The starting design is a nanobody against an IDEAL domain-containing protein from Bacillaceae.

Target sequence: MDVNGKIIQGEFDRINDEFVLNQVKHFTTQSTLNKDQMDSIYDYLMNHKDEEDGQILTLNEQMLVRLSQEESSQFIEDLNQIRDLYE

Starting nanobody: EVQLVESGGGVVQPGRSLRLSCAASGFTLSDYSVHWVRQAPGKGLEWIGNIRSSGSTNYNPSLKSLVTISRDDSTNTLYLQMNSLRAEDTAIYYCARNVGKDITPGALGVLASWGKGTLVTVSS

The two are predicted to dock like this:
């Protein structure tokens, strides 16, 4: 099932109960996120949503991607939609 | 409380080596992917490398020949060895932990639990 959010895009794999992430902002990637990983990221971002400097992601283990506070809020919205797809 | 505290910074002559430390408390360092990141004056953040729970390391290709990351599980401490230091290596050096345990390899991380940094000044 395709997921097209404001910050991330990917596909939910119902057979393996995993989200296959293939894009963050304008950067292409390939990563899988299980429920525990998704919940950990979501919980951290929710607890830090008011930080004015935003958040720092690592992508492809070598690239830092800064999210503004607004982008972090949009990311949280995207993750919340995906979290409902896990069993 | 999860904390990371960097130390070992200071003024060093070009061409010399320096080892930075990152003491972790409140979590077991070997359960997480932990990173070194630096910020030169007036510049953005630069990723140096990481060490995964497995002990596997990854490095910024531009720095790979100059740095080594290691971990001492008995003291819960992360290290960054830097060799052949140059003026452009002047920066505040941070360690930071990935959100969530390093159970499954993945290309996405969110950096959390940043230390306050340790300043390295390379001055001739």
């Amino acid at each position: 099932m395709d997921v097209n959010g404001k910050i991330i895009q990917g596909e939910f794999d119902r057979i393996n109960d995993e989200f296959v992430l293939n894009q963050v902002k304008h950067f292409t990637t390939q990563s899988t996120l299980n429920k525990d990983q998704m919940d950990s990221i979501y919980d951290y971002l929710m607890n830090h949503k008011d930080e004015e400097d935003g958040q720092i992601l690592t992508l492809n283990e070598q690239m830092l991607v800064r999210l503004s506070q607004e982008e972090s809020s949009q990311f949280i919205e995207d993750l919340n939609q995906i979290r409902d797809l896990y069993e | 409380e999860v904390q990371l505290v960097e130390s070992g910074g200071g003024v060093v002559q070009p061409g010399r080596s320096l080892r930075l430390s990152c003491a972790a408390s409140g979590f077991t360092l070997s359960d997480y992917s932990v990173h070194w990141v630096r910020q030169a004056p007036g510049k953005g953040l630069e990723w140096i490398g990481n060490i995964r729970s497995s002990g596997s390391t990854n490095y910024n290709p531009s720095l790979k020949s100059l740095v080594t990351i290691s971990r001492d599980d008995s003291t819960n401490t992360l290290y960054l060895q830097m060799n052949s230091l140059r003026a452009e290596d002047t920066a505040i050096y941070y360690c930071a932990r990935n959100v969530g345990k390093d159970i499954t390899p993945g290309a996405l991380g969110v950096l959390a639990s940043w230390g306050k940094g340790t300043l390295v000044t390379v001055s001739s």

Numbering is sequential along each chain, not by an antibody scheme. The binder's CDR3 loop lies along a target strand, with G109 and L111 forming backbone hydrogen bonds to target T58 and I56. Binder V99, V110 and A112 rest against the helix bearing target Y44, while R52 and N58 in CDR2 hold target E61. All structures and outcomes here are computed predictions, not laboratory measurements.

## Step 1: A107E/G109L

Is the A107E/G109L variant predicted to bind more tightly than the starting design? No, far more weakly. Binder L109 keeps glycine's hydrogen bonds to target T58, and position 107 only grazes the target before and after. Added bulk or charge may be responsible, but the contacts do not settle it.

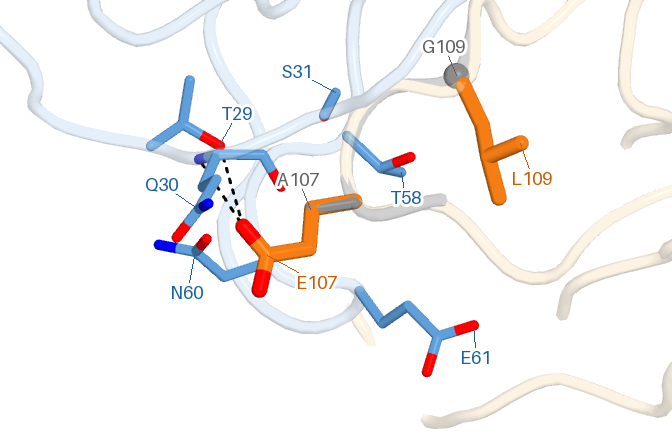
A107E/G109L near target S31, T58 and N60, with old side chains gray, new ones orange and target residues blue. Dashes in these pictures mark polar contacts in a single prediction; the discussion ignores those that don't recur across predictions.

## Step 2: G106M/L111D

Does G106M/L111D bring about stronger predicted binding? No, it weakens sharply, and the variant cannot be placed reliably. Binder G106 originally just brushes the target, whereas L111 packs against target I56 and T58. Burying a charge there is probably costly, though G106M may contribute.

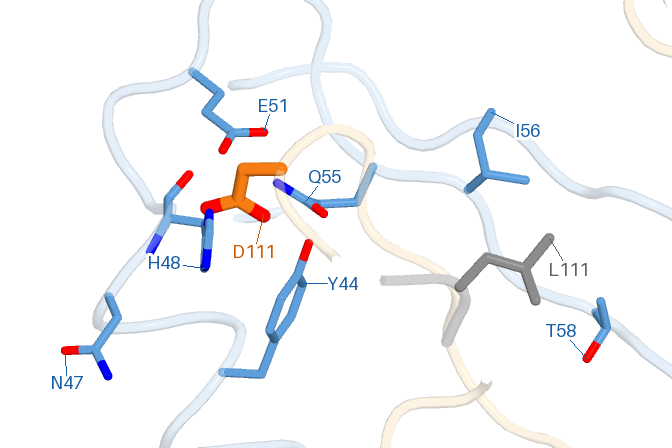
L111D overlaid on the earlier pose, near target Q55, I56 and T58.

## Step 3: L108N/V110L

Does L108N/V110L push predicted affinity up or down? Down. Binder position 108 trades hydrophobic contact with target L21 and L57 for hydrogen bonds to T29, S31 and N60. Position 110 leaves target I41 and L57 for L45. The new polar contacts apparently cannot repay the lost packing.

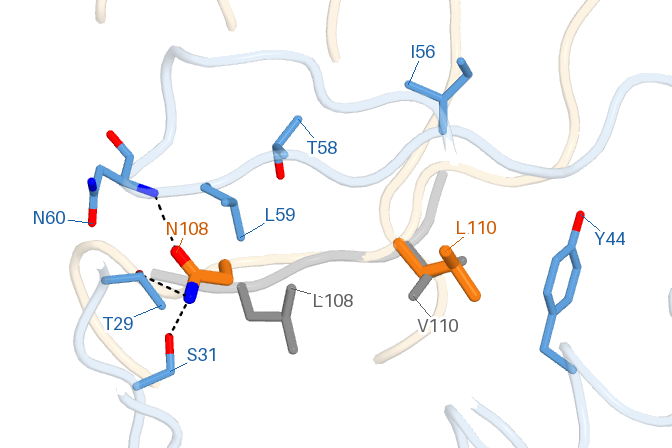
L108N/V110L among target T29, S31, Y44 and N60.

## Step 4: A107G/A112F

Should the A107G/A112F variant bind more tightly? No, modelled binding is weaker. Binder F112 meets target Y44 just as alanine does, and position 107 remains peripheral. Contacts with target E61 and L64 are even gained elsewhere, leaving the decline unexplained.

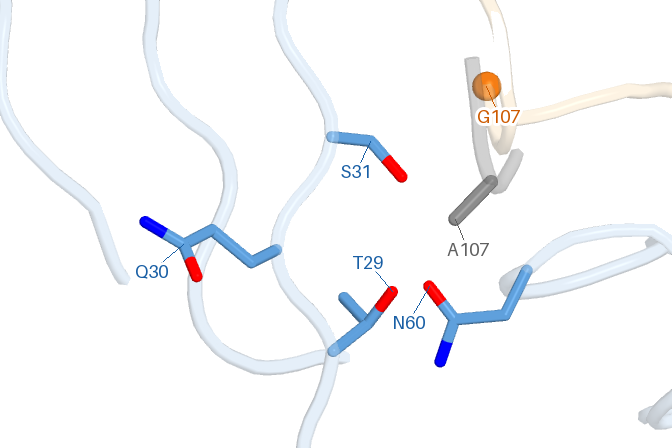
A107G beside target T29, Q30, S31 and N60.

## Step 5: D102S

Does D102S strengthen computed binding? Yes, and this variant becomes the working design. Neither side chain touches the target steadily. Elsewhere, binder V37 gains packing against target L64, and binder W47 and N50 gain hydrogen bonds to target E61. Removing a charge may help indirectly, but the same gains appear in step 4, so they cannot be the whole explanation.

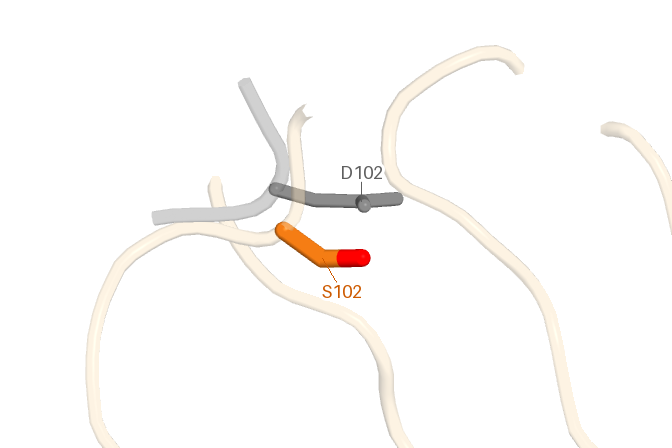
D102S, with no target residue close enough to draw.

## Step 6: G100I/G109N

Which way does G100I/G109N move predicted affinity? Up, and both mutations are kept. Where binder G100 only skims target S40, isoleucine packs against Q37 and I41 on the helix. Binder N109 preserves the backbone pairing with target T58. The new hydrophobic contact is a plausible cause, although neither mutation is tested alone.

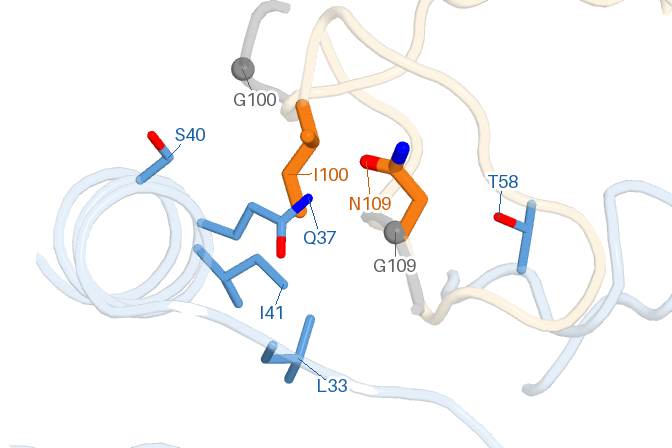
G100I/G109N near target Q37, I41 and T58.

## Step 7: N50R/V110F

Is the N50R/V110F variant expected to bind more tightly than the working design? No, much more weakly. Binder R50 turns a hydrogen bond with target E61 into a salt bridge, and F110 reaches beyond valine's partners to target L45, Q55, L67 and F75. However, binder W47, V99 and L108 each lose some packing, suggesting that the larger side chains displace their neighbors.

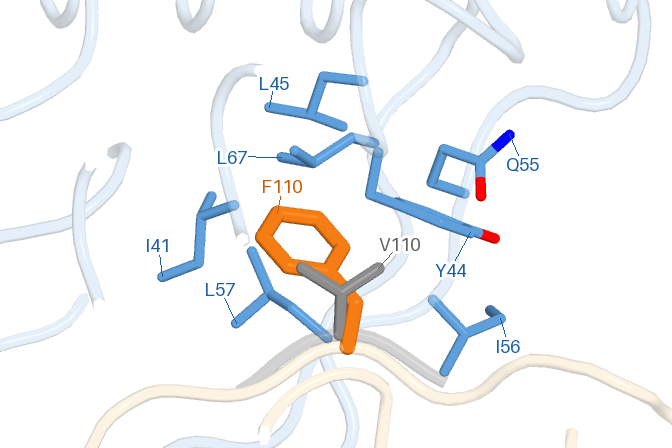
V110F among target I41, Y44, L45 and L57.

## Step 8: I103S/A107T

Does I103S/A107T lead to stronger predicted binding? Yes, and both join the working design. Binder position 103 gives up packing against target E61, while T107 lightly touches a patch that now includes target T32, L33 and Q37. Binder P105 settles against E61, and the G106 backbone bonds to target S31. The benefit may therefore come from a resettled loop.

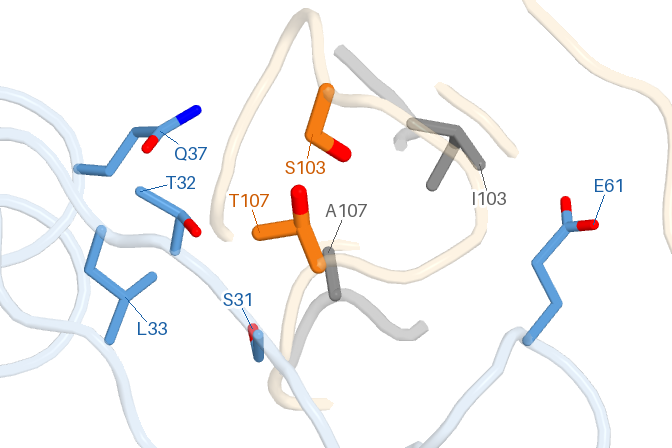
I103S/A107T near target S31, L33, Q37 and E61.

## Step 9: R52S

Does R52S raise or lower modelled affinity? It lowers it. Serine, short and neutral, loses the salt bridge to target E61, and binder W47 and P105 lose contacts with that glutamate too. Arginine appears to anchor the whole cluster.

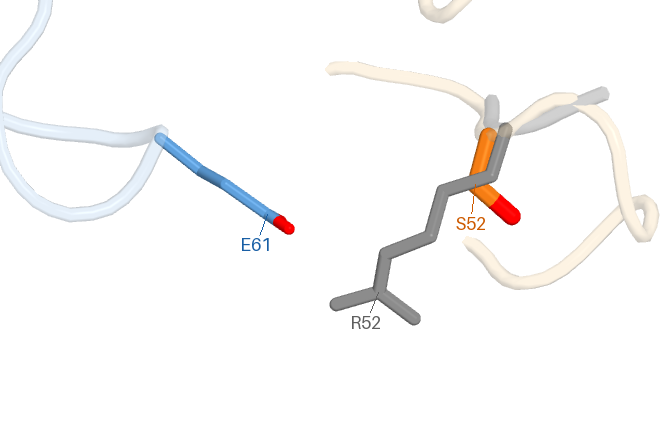
R52S beside target E61.

## Step 10: L108V/N109L

Is tighter binding predicted for L108V/N109L? No, far weaker binding is. Binder L108 packs against target I41 and L57, which the shorter valine scarcely reaches. L109 still hydrogen bonds to target T58 but loses the backbone-to-backbone pairing. Binder V110 and L111 also shed contacts, so the pair seems to loosen this entire stretch.

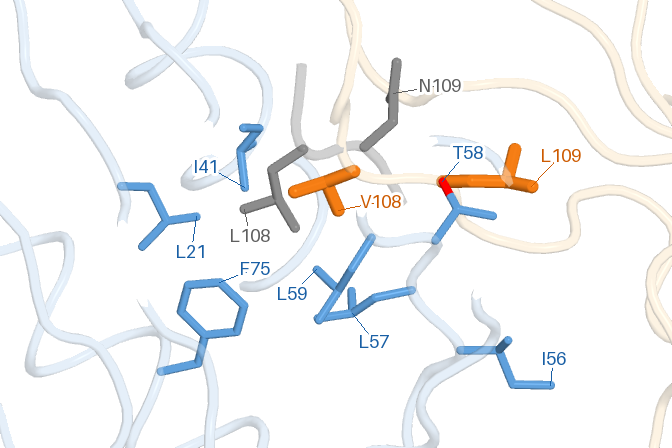
L108V/N109L near target I41, L57 and T58.

## Step 11: V99F/S113V

Does V99F/S113V produce stronger computed binding? No, it weakens. Binder F99 finds only valine's partners, target S40 and Y44, and position 113 loses its faint contact with Y44. The bond from binder L108 to target S31 also disappears, perhaps because the loop shifts to accommodate the ring.

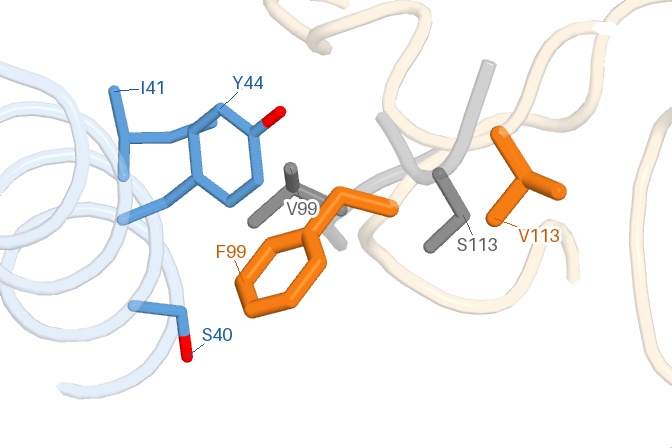
V99F/S113V beside target S40, I41 and Y44.

## Step 12: N109Q

Does N109Q send predicted affinity up or down? Neither, it seems, so N109 stays. The longer amide keeps the backbone pairing with target T58, an interaction that does not directly involve the side chain.

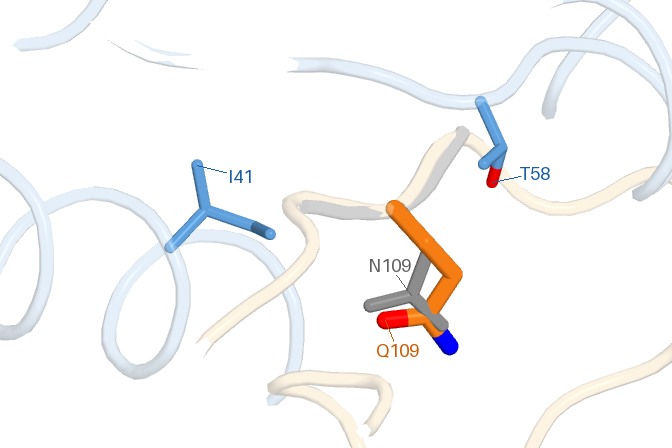
N109Q near target I41 and T58.

## Step 13: N109D

Should the N109D variant bind more tightly? No, predicted binding is essentially unchanged, and N109 again stays. The backbone bond to target T58 survives the added charge. Together with step 12, this suggests that the position accepts several polar side chains.

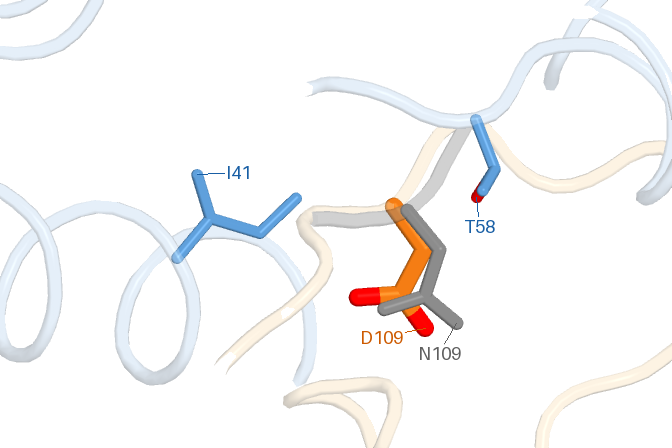
N109D near target I41 and T58.

## Step 14: L108R/L111F

Does L108R/L111F strengthen modelled binding? No, it weakens greatly, and no trustworthy bound arrangement emerges. The binder's original leucines cover target I41, L57, I56 and T58. Arginine would bring charge to a largely hydrophobic surface and phenylalanine could crowd the strand, but their effects cannot be separated.

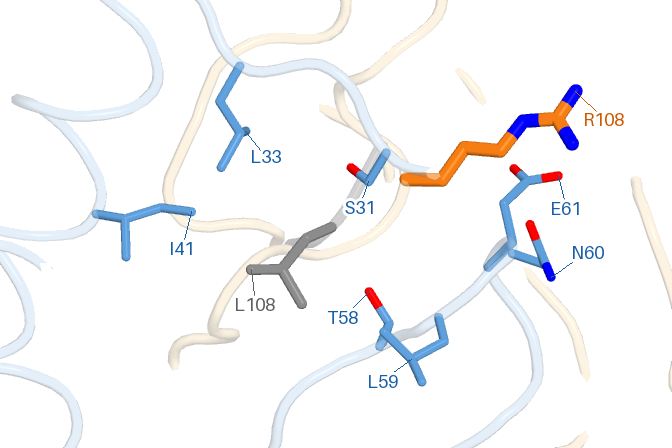
L108R overlaid on the earlier pose, near target S31, L33, I41 and L59.

## Step 15: V99A/I100L

In which direction does V99A/I100L shift predicted affinity? Down. Binder A99 keeps target Y44 but loses S40, while L100 keeps target I41 and exchanges Q37 for S40. Hydrogen bonds to target S31 and E61 vanish elsewhere. The original beta-branched pair may fit the helix better.

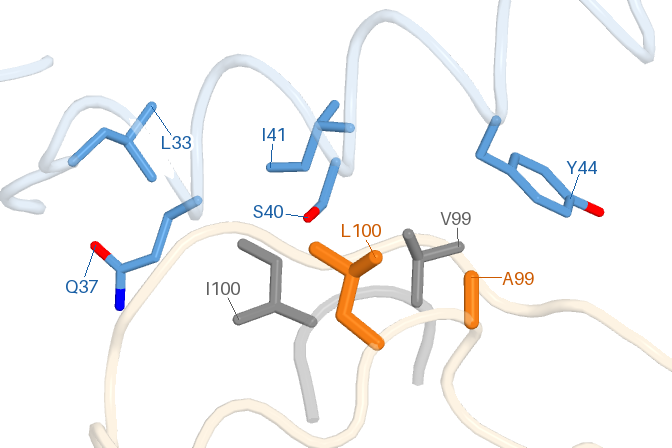
V99A/I100L beside target Q37, S40, I41 and Y44.

## Step 16: V110L

Is the V110L variant predicted to bind more tightly than the working design? No, far more weakly. As in step 3, leucine loses target I41 and picks up target L45, and here contacts with target L64 and E61 also suffer. Since this mutation stands alone and keeps the site hydrophobic, the likely problem is shape.

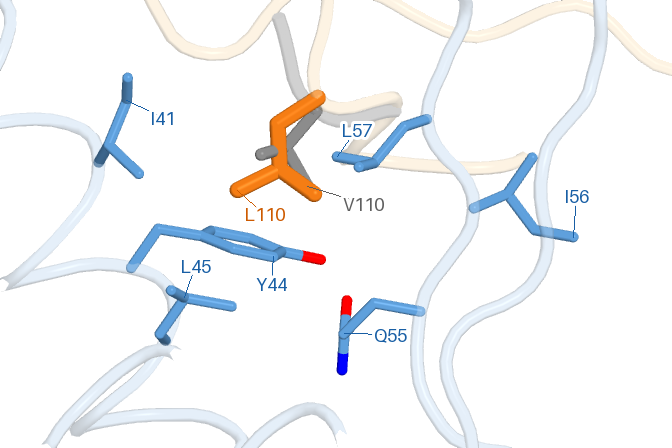
V110L among target I41, Y44, L45 and L57.

## The resulting design

The best design carries G100I/D102S/I103S/A107T/G109N. It is predicted to bind far better than the start, with a confidently modelled interface.

Final sequence: EVQLVESGGGVVQPGRSLRLSCAASGFTLSDYSVHWVRQAPGKGLEWIGNIRSSGSTNYNPSLKSLVTISRDDSTNTLYLQMNSLRAEDTAIYYCARNVIKSSTPGTLNVLASWGKGTLVTVSS

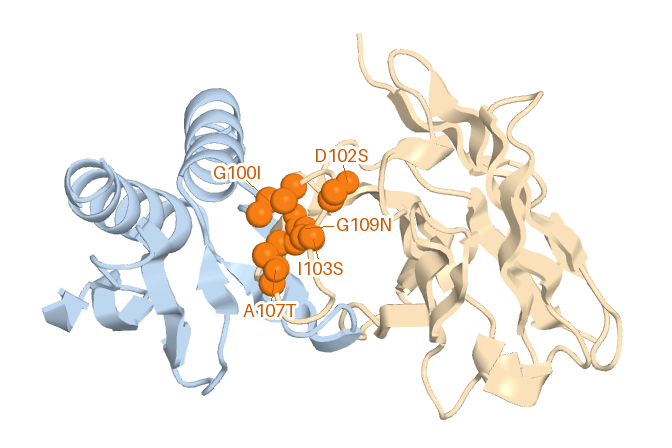
The final complex, with the target pale blue, the binder pale orange and the mutated side chains as orange spheres.

The predictions favor a CDR3 that pairs its backbone with target I56 and T58 through binder positions 111 and 109, with asparagine, glutamine or aspartate serving about equally at 109. Around this pairing they favor closely fitted aliphatic side chains: binder V99 and I100 on the helix, L108 and V110 between target I41 and L57, and L111 on target I56. Framework residues V37, L45, W47 and W114 extend the packing over target I56 and L64. Target E61 is best met by the positive charge of binder R52, supported by hydrogen bonds from W47, N50 and N58. Small polar residues suit binder positions 102, 103 and 107, probably indirectly.

The clearest things to avoid are enlarging binder V110 and removing R52. Paired mutations also caution against charge at 108 or 111, a shorter or polar residue at 108, leucine at 109, and aromatic bulk at 99, 111 or 112.